Start with an isoleucine. It sits on a loop of our target, the ribosomal silencing factor RsfS from Desulfovibrionales, right beside a proline and close to several acidic side chains. Our binder is a 122-residue nanobody, and each of its binding loops, CDR1, CDR2 and CDR3, reaches toward that isoleucine.

Here is the target: MKTKEKKFKQIDTKDKVQLVAEWLDEKQASDVSAVDVQGICPIAEVVMVAGAKGVRHAQALADFVLEQLSKENIEYLGMEGYKTGDWILLDLNDIIVHIFQEDNRGFYNVEGLWSEGTRMDLNLKPQD

And here is the starting nanobody: EVQLLESGGGLVQPGGSLRLSCAASGFTLRRNKISWVRQAPGKGPEWVSGIRGSGGNIYYADSVKGRFTISRDNSKNTLYLQMNSLRAEDTAVYYCAKISVYPGGYFTFDYRGQGTLVTVSS

Modelled complex:
């Protein structure tokens, strides 16, 4: 029996954003944010940004997110910048995730580029 | 090897229609962000429409909304652009392109074909 290609999990963009934010937060990313960019960005619906303490931490954040996406069967299109780790981009189709070094001015330039978007409320609880 | 082969261009009168095709080989359209981009004589490239991901999310530039329809046939690995109500300002070479997204918040169009010329003229 031939089946159609395996379908990815159906998940609303807002719920996917929340999951990714929680994963980044679990691995100690700083300043996790998400901006709804529908109508101003031709390639994504949401841009997410997270800070990392160094190259190894940025790579670990990316690794964890990819592992979780795989476990949840969530569509993943690609990754750029992993080897250097200065600025890692994850393309989840409707969501673009940027992982930056905390002290990199590019971190704030990305948020500025999308300042006309609507900031999304992330339900991240502090861990005691 | 990655190839994108555009076809279906031609000369058409204002108000007419054309259907462009882009046959891809060497990669899968369904797992990528793919767009139609056009370049009019003496002008820079202009993004027209895009389709992305397995669900086929579709986007259009304001200048073509309501007139152009993008579609994708995953079984043939082929992208289409149905162009209706054509205007003189639609005259351009049309390319299909894979979108590359880079750190720094910008993206580029990765062209592989010669494009297909659309001329809208009386």

Every structure and outcome you will meet is a computer prediction, with nothing measured at the bench. Numbering runs sequentially along each chain, without an antibody scheme.

At the outset, the binder's Arg30, Lys33 and Arg52 form salt bridges with the target's Glu5, Asp91 and Glu45, respectively. CDR3 covers a greasy patch of the target made of Pro42, Trp87, Leu89 and our isoleucine, Ile43. Each mutant is built on the best design so far, which I call the parent sequence.

## Mutant 1: positions 52 and 101

Predicted binding by the R52G, V101I mutant resembles that of the parent sequence. In CDR2, Arg52 lies against the target's Ile43, Ala44 and Asn93, hydrogen-bonds to the Ile43 backbone and pairs with Glu45. Glycine gives up nearly all of that, though the binder's Asn57 gains a hydrogen bond to target Asn93. In CDR3, Ile101 meets target Ile43 and Leu89, as valine does. Perhaps the arginine is worth less than its contacts suggest, or perhaps the other changes compensate. Neither mutation is kept.

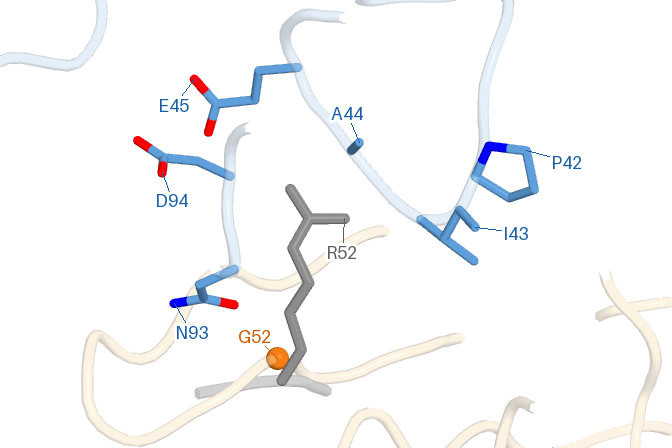
R52G near target Ile43, Glu45 and Asn93, with the old side chain in gray, the new residue in orange and the target's residues in blue. Only one of the repeated predictions is pictured each time, with dashes for its possible hydrogen bonds; the text goes by what most predictions agree on, which may be fewer bonds.

## Mutant 2: three basic residues

Where R31L, K33S and R52F are made, this binder's predicted affinity slips. The mutant cannot be placed reliably, so we reason from what it removes. Binder Arg31 hydrogen-bonds to the backbone of target Tyr76, while Lys33 and Arg52 both supply salt bridges. Stripping so much positive charge from a surface facing acids is a plausible cause, but we cannot single out one mutation. The parent sequence stays.

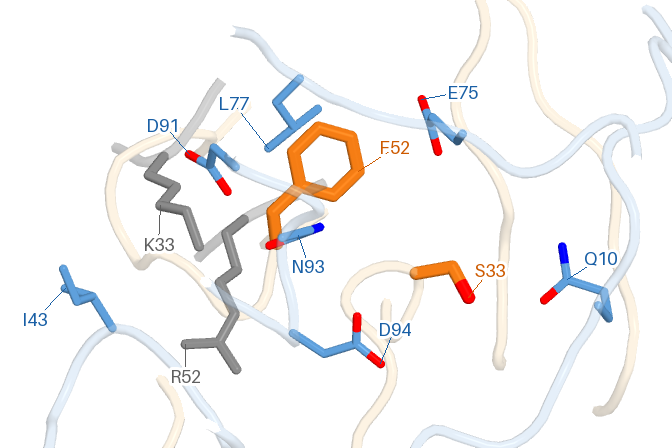
R52F and K33S, with target Ile43, Leu77, Asp91 and Asn93.

## Mutant 3: positions 53 and 101

For G53Y with V101I, the computed verdict is detrimental. Gly53 in CDR2 only grazes the target's Glu75 and Asn93, and the mutant has no dependable structure to inspect. Since V101I appears in the first mutant without evident harm, I suspect the tyrosine, whose ring may not fit where glycine sits. We keep neither.

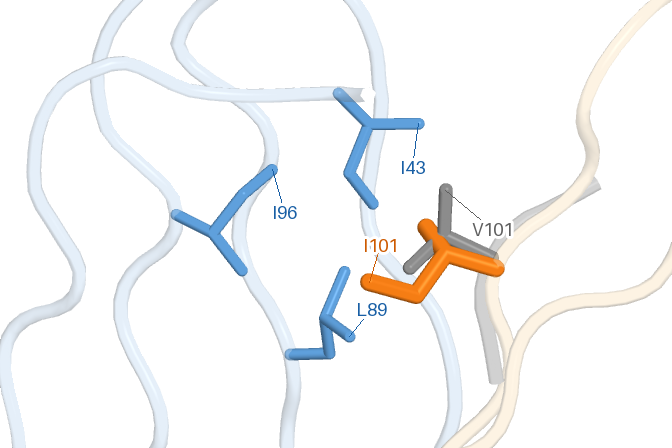
V101I beside target Ile43, Leu89 and Ile96.

## Mutant 4: positions 55, 101 and 107

So, G55Q, V101I and F107Y versus the parent sequence: the mutant is predicted to bind tighter. In CDR2, Gln55 brushes the target's Lys9 and Glu75, where glycine has no lasting contact. In CDR3, Ile101 still rests on target Ile43 and Leu89, and Tyr107 takes over phenylalanine's place against Pro42 and Ile43. The binder's Asn57 also switches its hydrogen bond from target Glu45 to Asn93.

Slightly larger side chains may fill the same patch more fully, but these contacts offer no clear explanation. All three mutations enter the parent sequence.

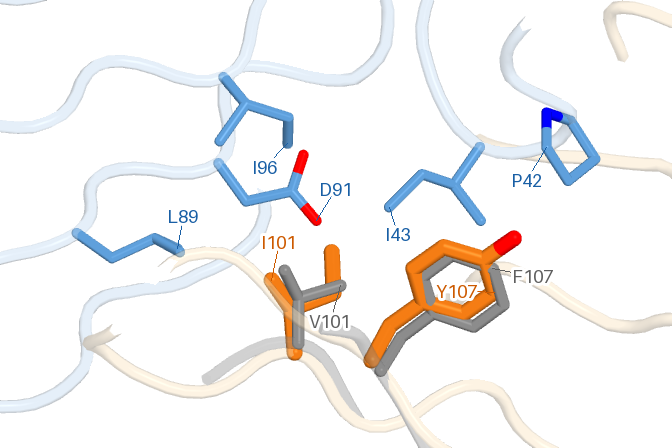
V101I and F107Y, with target Pro42, Ile43 and Leu89.

## Mutant 5: two charges in CDR1

The complex formed by the target and the binder bearing R30S and K33Y is predicted to be far looser than with the parent sequence. No trustworthy arrangement emerges, but consider what Lys33 does in the parent. Its charged tip pairs with target Asp91 and hydrogen-bonds to the backbones of Ile43 and Asn93, and the side chain also leans on Leu77. Tyrosine cannot reproduce that chemistry. Serine at binder position 30 also forfeits the salt bridge to target Glu5, so both losses may matter. Both mutations are dropped.

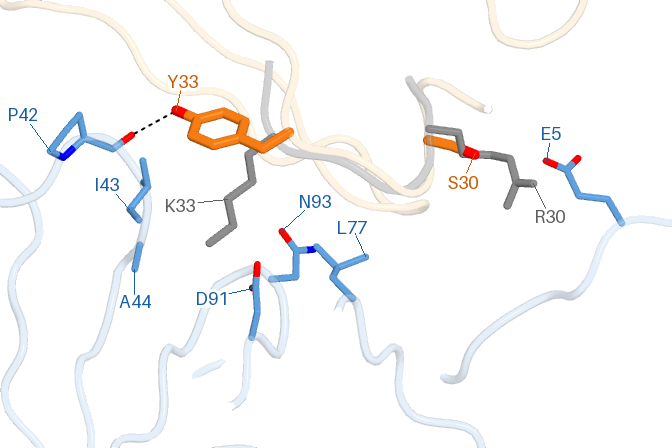
K33Y and R30S, with target Glu5, Ile43, Asp91 and Asn93.

## Mutant 6: a change in each loop

Modelled binding after K33R, G53L and Y107A is far worse than that of the parent sequence. With the mutant's position uncertain, we have three suspects. Arginine keeps the charge, but its broad, flat tip may not fit lysine's place by target Asp91. Leucine adds bulk near target Glu75, Leu77 and Asn93. Alanine removes the ring covering target Pro42 and Ile43. None goes forward.

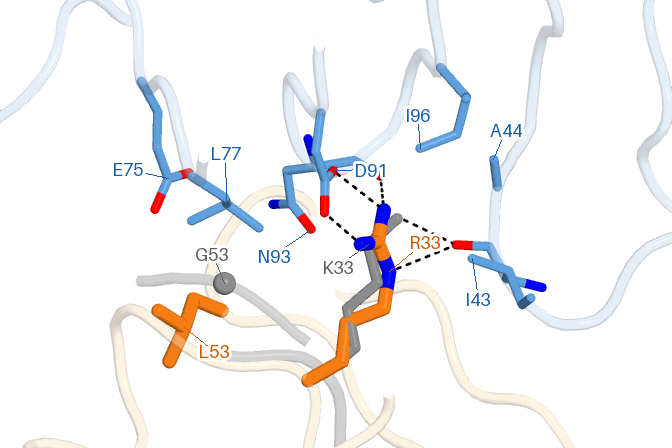
K33R and G53L, with target Glu75, Leu77, Asp91 and Asn93.

## Mutant 7: positions 54 and 105

Predicted binding by the S54D, G105L mutant surpasses that of the parent sequence. Gly105 in CDR3 merely skims the target, whereas leucine settles against the target's His98, on a strand, and its helical residues Val110, Leu113 and Trp114. In CDR2, Asp54 keeps serine's contact with target Phe8 and its backbone hydrogen bond to Glu75, but loses the side-chain bond to that glutamate. The backbone of binder Arg52 also gains a hydrogen bond to target Asn93.

Burying more hydrophobic surface is the likeliest explanation, although the leucine is never tested alone. We carry both mutations forward.

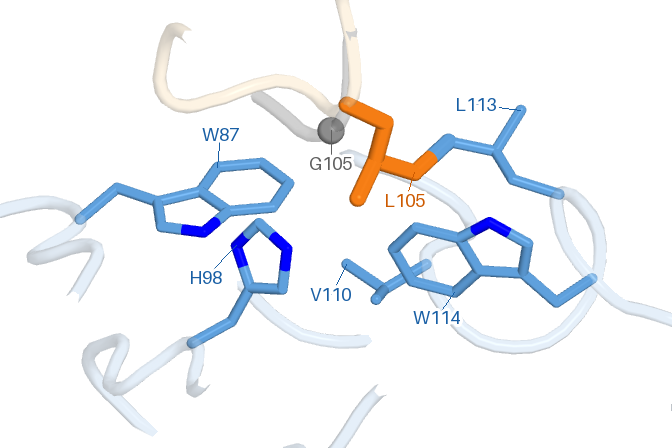
G105L among target Trp87, His98, Val110, Leu113 and Trp114.

## Mutant 8: position 52 alone

Where R52Y is made, the computed affinity climbs. Here we can credit a single mutation. The salt bridge to target Glu45 goes, as does a side-chain hydrogen bond to Asn93. Tyrosine instead hydrogen-bonds to the backbone of target Pro42, while staying against Ile43 and keeping its own backbone bond to Asn93.

Why might that trade pay? A salt bridge must offset the cost of pulling charges out of water, whereas tyrosine can cover a greasy surface and still offer a hydroxyl. A dispensable bridge would also fit the tolerance of glycine in our first mutant. Tyr52 joins the parent sequence.

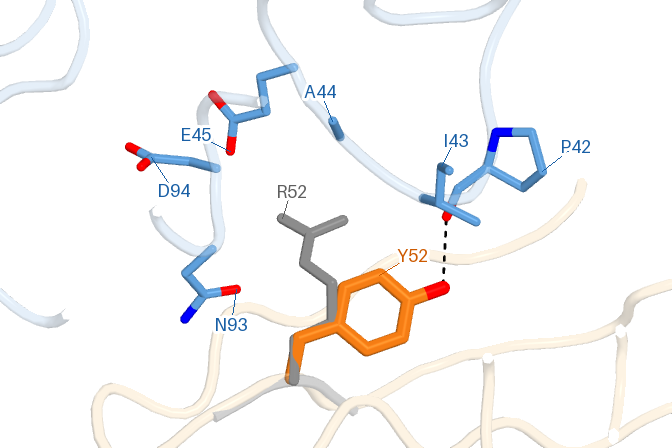
R52Y beside target Pro42, Ile43, Glu45 and Asn93.

## Mutant 9: position 29 alone

For L29I, the predicted effect is inconsequential. Neither leucine nor isoleucine at this CDR1 position makes sustained contact with the target, so exchanging these similar side chains probably leaves the interface undisturbed. Leu29 stays.

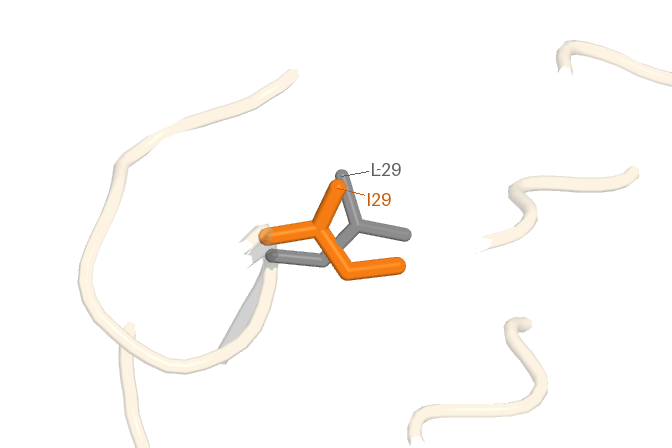
L29I, with no target residue near enough to draw.

## Mutant 10: positions 53, 105 and 107

So, G53N, L105V and Y107M versus the parent sequence: the mutant is expected to bind far more weakly. Its contacts cannot be assigned with confidence. Valine has less reach than leucine toward the target's Val110, Leu113 and Trp114, and methionine replaces a flat ring with a flexible chain over Pro42 and Ile43. Either could hurt, as could losing the binder's Gly53. The parent sequence stands.

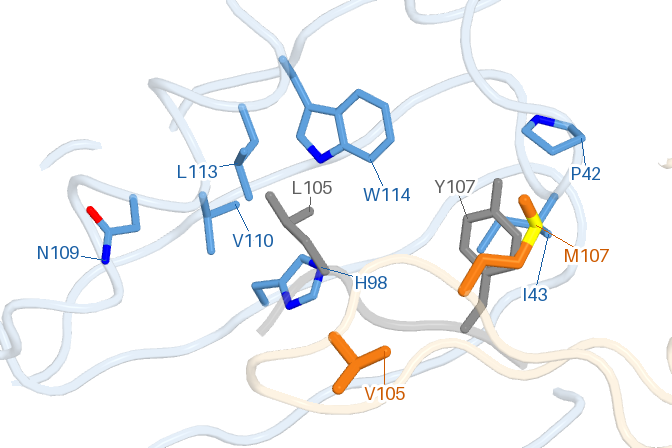
L105V and Y107M, laid onto the earlier design's pose, with target Pro42, Ile43, Val110, Leu113 and Trp114.

## Mutant 11: positions 53 and 55

With G53K and Q55Y, the modelled complex is likely far looser than with the parent sequence. Both original residues touch the target only lightly, around Glu75 and Asn93, and the mutant finds no convincing placement. You might expect lysine to suit that glutamate. But glycine takes little room and allows backbone angles that other residues resist, which may matter more here. The bulky tyrosine could also contribute. We discard both.

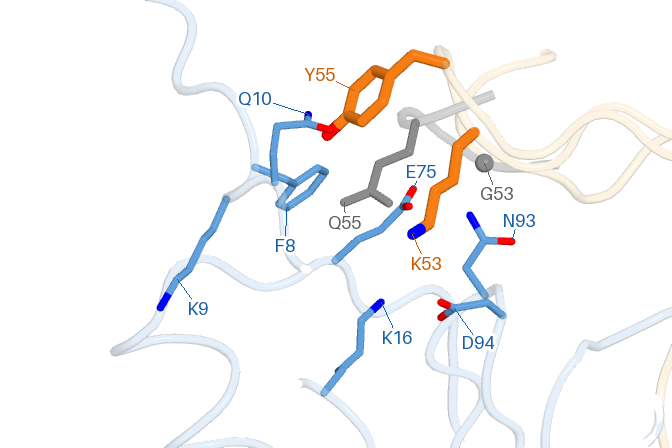
G53K and Q55Y, laid onto the earlier design's pose, with target Lys9, Glu75 and Asn93.

## Mutant 12: positions 52 and 55

Predicted binding after Y52L and Q55D is far worse than that of the parent sequence. Leu52 still touches target Ile43, but the hydrogen bonds from this position to Pro42 and Asn93 disappear. Asp55 loses glutamine's light contacts, and the binder's Asp54 now sits close to the like charge of target Glu75.

Lost hydrogen bonds may be only part of the story, since glycine at 52 is tolerated in an earlier setting. Adjacent aspartates facing an acidic surface probably add repulsion. Neither mutation survives.

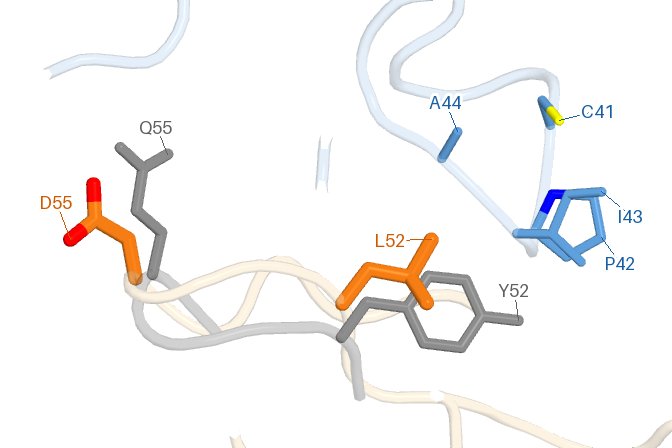
The Y52L, Q55D mutant, with the old binder laid onto the new pose, near target Cys41, Pro42, Ile43 and Ala44.

## Mutant 13: positions 52, 59 and 101

Computed binding by the Y52D, Y59N, I101H mutant trails that of the parent sequence by a wide margin. We have only the parent's contacts to go on. Aspartate at 52 removes the ring and brings negative charge toward target Glu45. Asparagine may be too short to replace binder Tyr59, which lies against that glutamate and hydrogen-bonds to it. Histidine puts a polar ring where isoleucine meets target Ile43 and Leu89. Any of these could contribute, and none is kept.

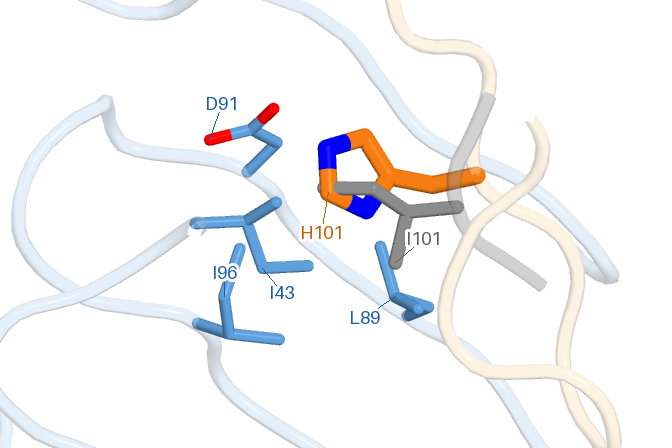
I101H beside target Ile43, Leu89, Asp91 and Ile96.

## Mutant 14: positions 33, 53 and 103

Where K33N, G53T and P103L are made, predicted affinity falls steeply. Again the bound geometry is unresolved. Asparagine lacks lysine's charge and reach toward target Asp91, and threonine puts a branched side chain in glycine's place. In CDR3, Pro103 rests on the target's Glu80 and Trp87, and replacing it may also loosen the loop. We cannot separate these effects, and the parent sequence is unchanged.

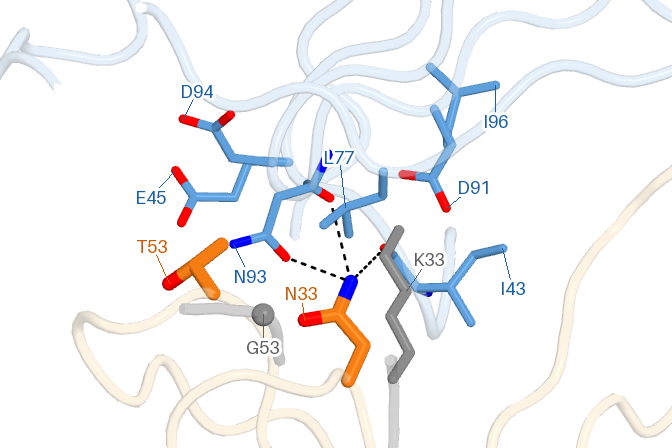
K33N and G53T, with target Ile43, Leu77, Asp91 and Asn93.

## Mutant 15: positions 59, 99 and 107

For Y59P, I99T and Y107F, the modelled verdict is strongly detrimental. Pro59 loses tyrosine's hold on target Glu45 and only grazes Pro42. Thr99 still meets target Ile43, though with a smaller, more polar side chain, and Phe107 still covers Pro42 and Ile43. Elsewhere, binder Arg30 gains a hydrogen bond to the backbone of target Lys6, binder Asn57 meets Glu45, and binder Asp54 approaches the like-charged Glu75.

The proline is my main suspect, because it removes contacts and constrains the backbone, but it is not isolated. All three are left behind.

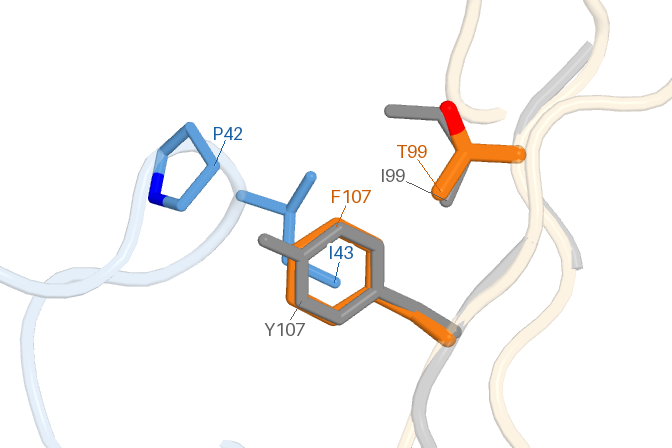
Y107F and I99T against target Pro42 and Ile43.

## What this target wants

The best design overall is mutant 8, which carries R52Y, S54D, G55Q, V101I, G105L and F107Y. It is predicted to bind far better than the starting nanobody, with moderate confidence in the modelled interface.

Here is its sequence: EVQLLESGGGLVQPGGSLRLSCAASGFTLRRNKISWVRQAPGKGPEWVSGIYGDQGNIYYADSVKGRFTISRDNSKNTLYLQMNSLRAEDTAVYYCAKISIYPGLYYTFDYRGQGTLVTVSS

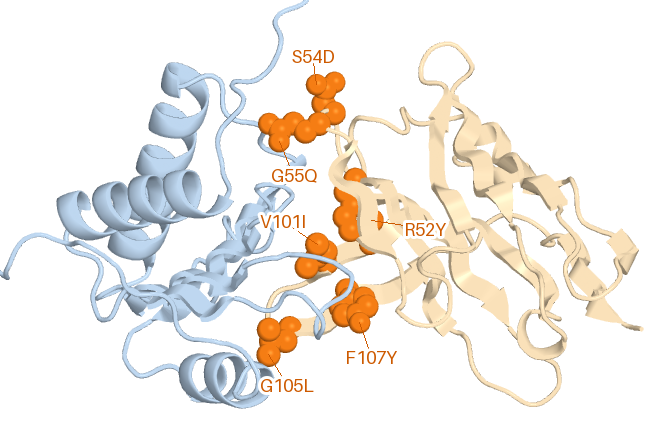
The whole final complex, with the target in pale blue, the binder in pale orange and the side chains that differ from the start as orange spheres.

The predictions favor a binder that surrounds the target's Pro42 and Ile43 with hydrophobic and aromatic side chains, here framework Trp47 together with Tyr52, Ile99, Ile101 and Tyr107. Tyrosine at 52, which also bonds to the target's backbone, is the one gain shown in isolation. The favored design extends this cover with Pro103 on target Trp87 and Leu105 on target Val110, Leu113 and Trp114.

For polar contacts, the predictions favor keeping the binder's Lys33 on target Asp91, Arg30 on Glu5 and Tyr59 on Glu45, with a glycine at binder position 53. Every mutant that replaces Lys33 or Gly53 is predicted to bind worse, although each carries other mutations too. With the same caution, the predictions argue against smaller or more polar side chains at binder positions 99, 101 and 105, against losing the ring at 107, and against adding acids at 52 or 55, where the target is already negatively charged.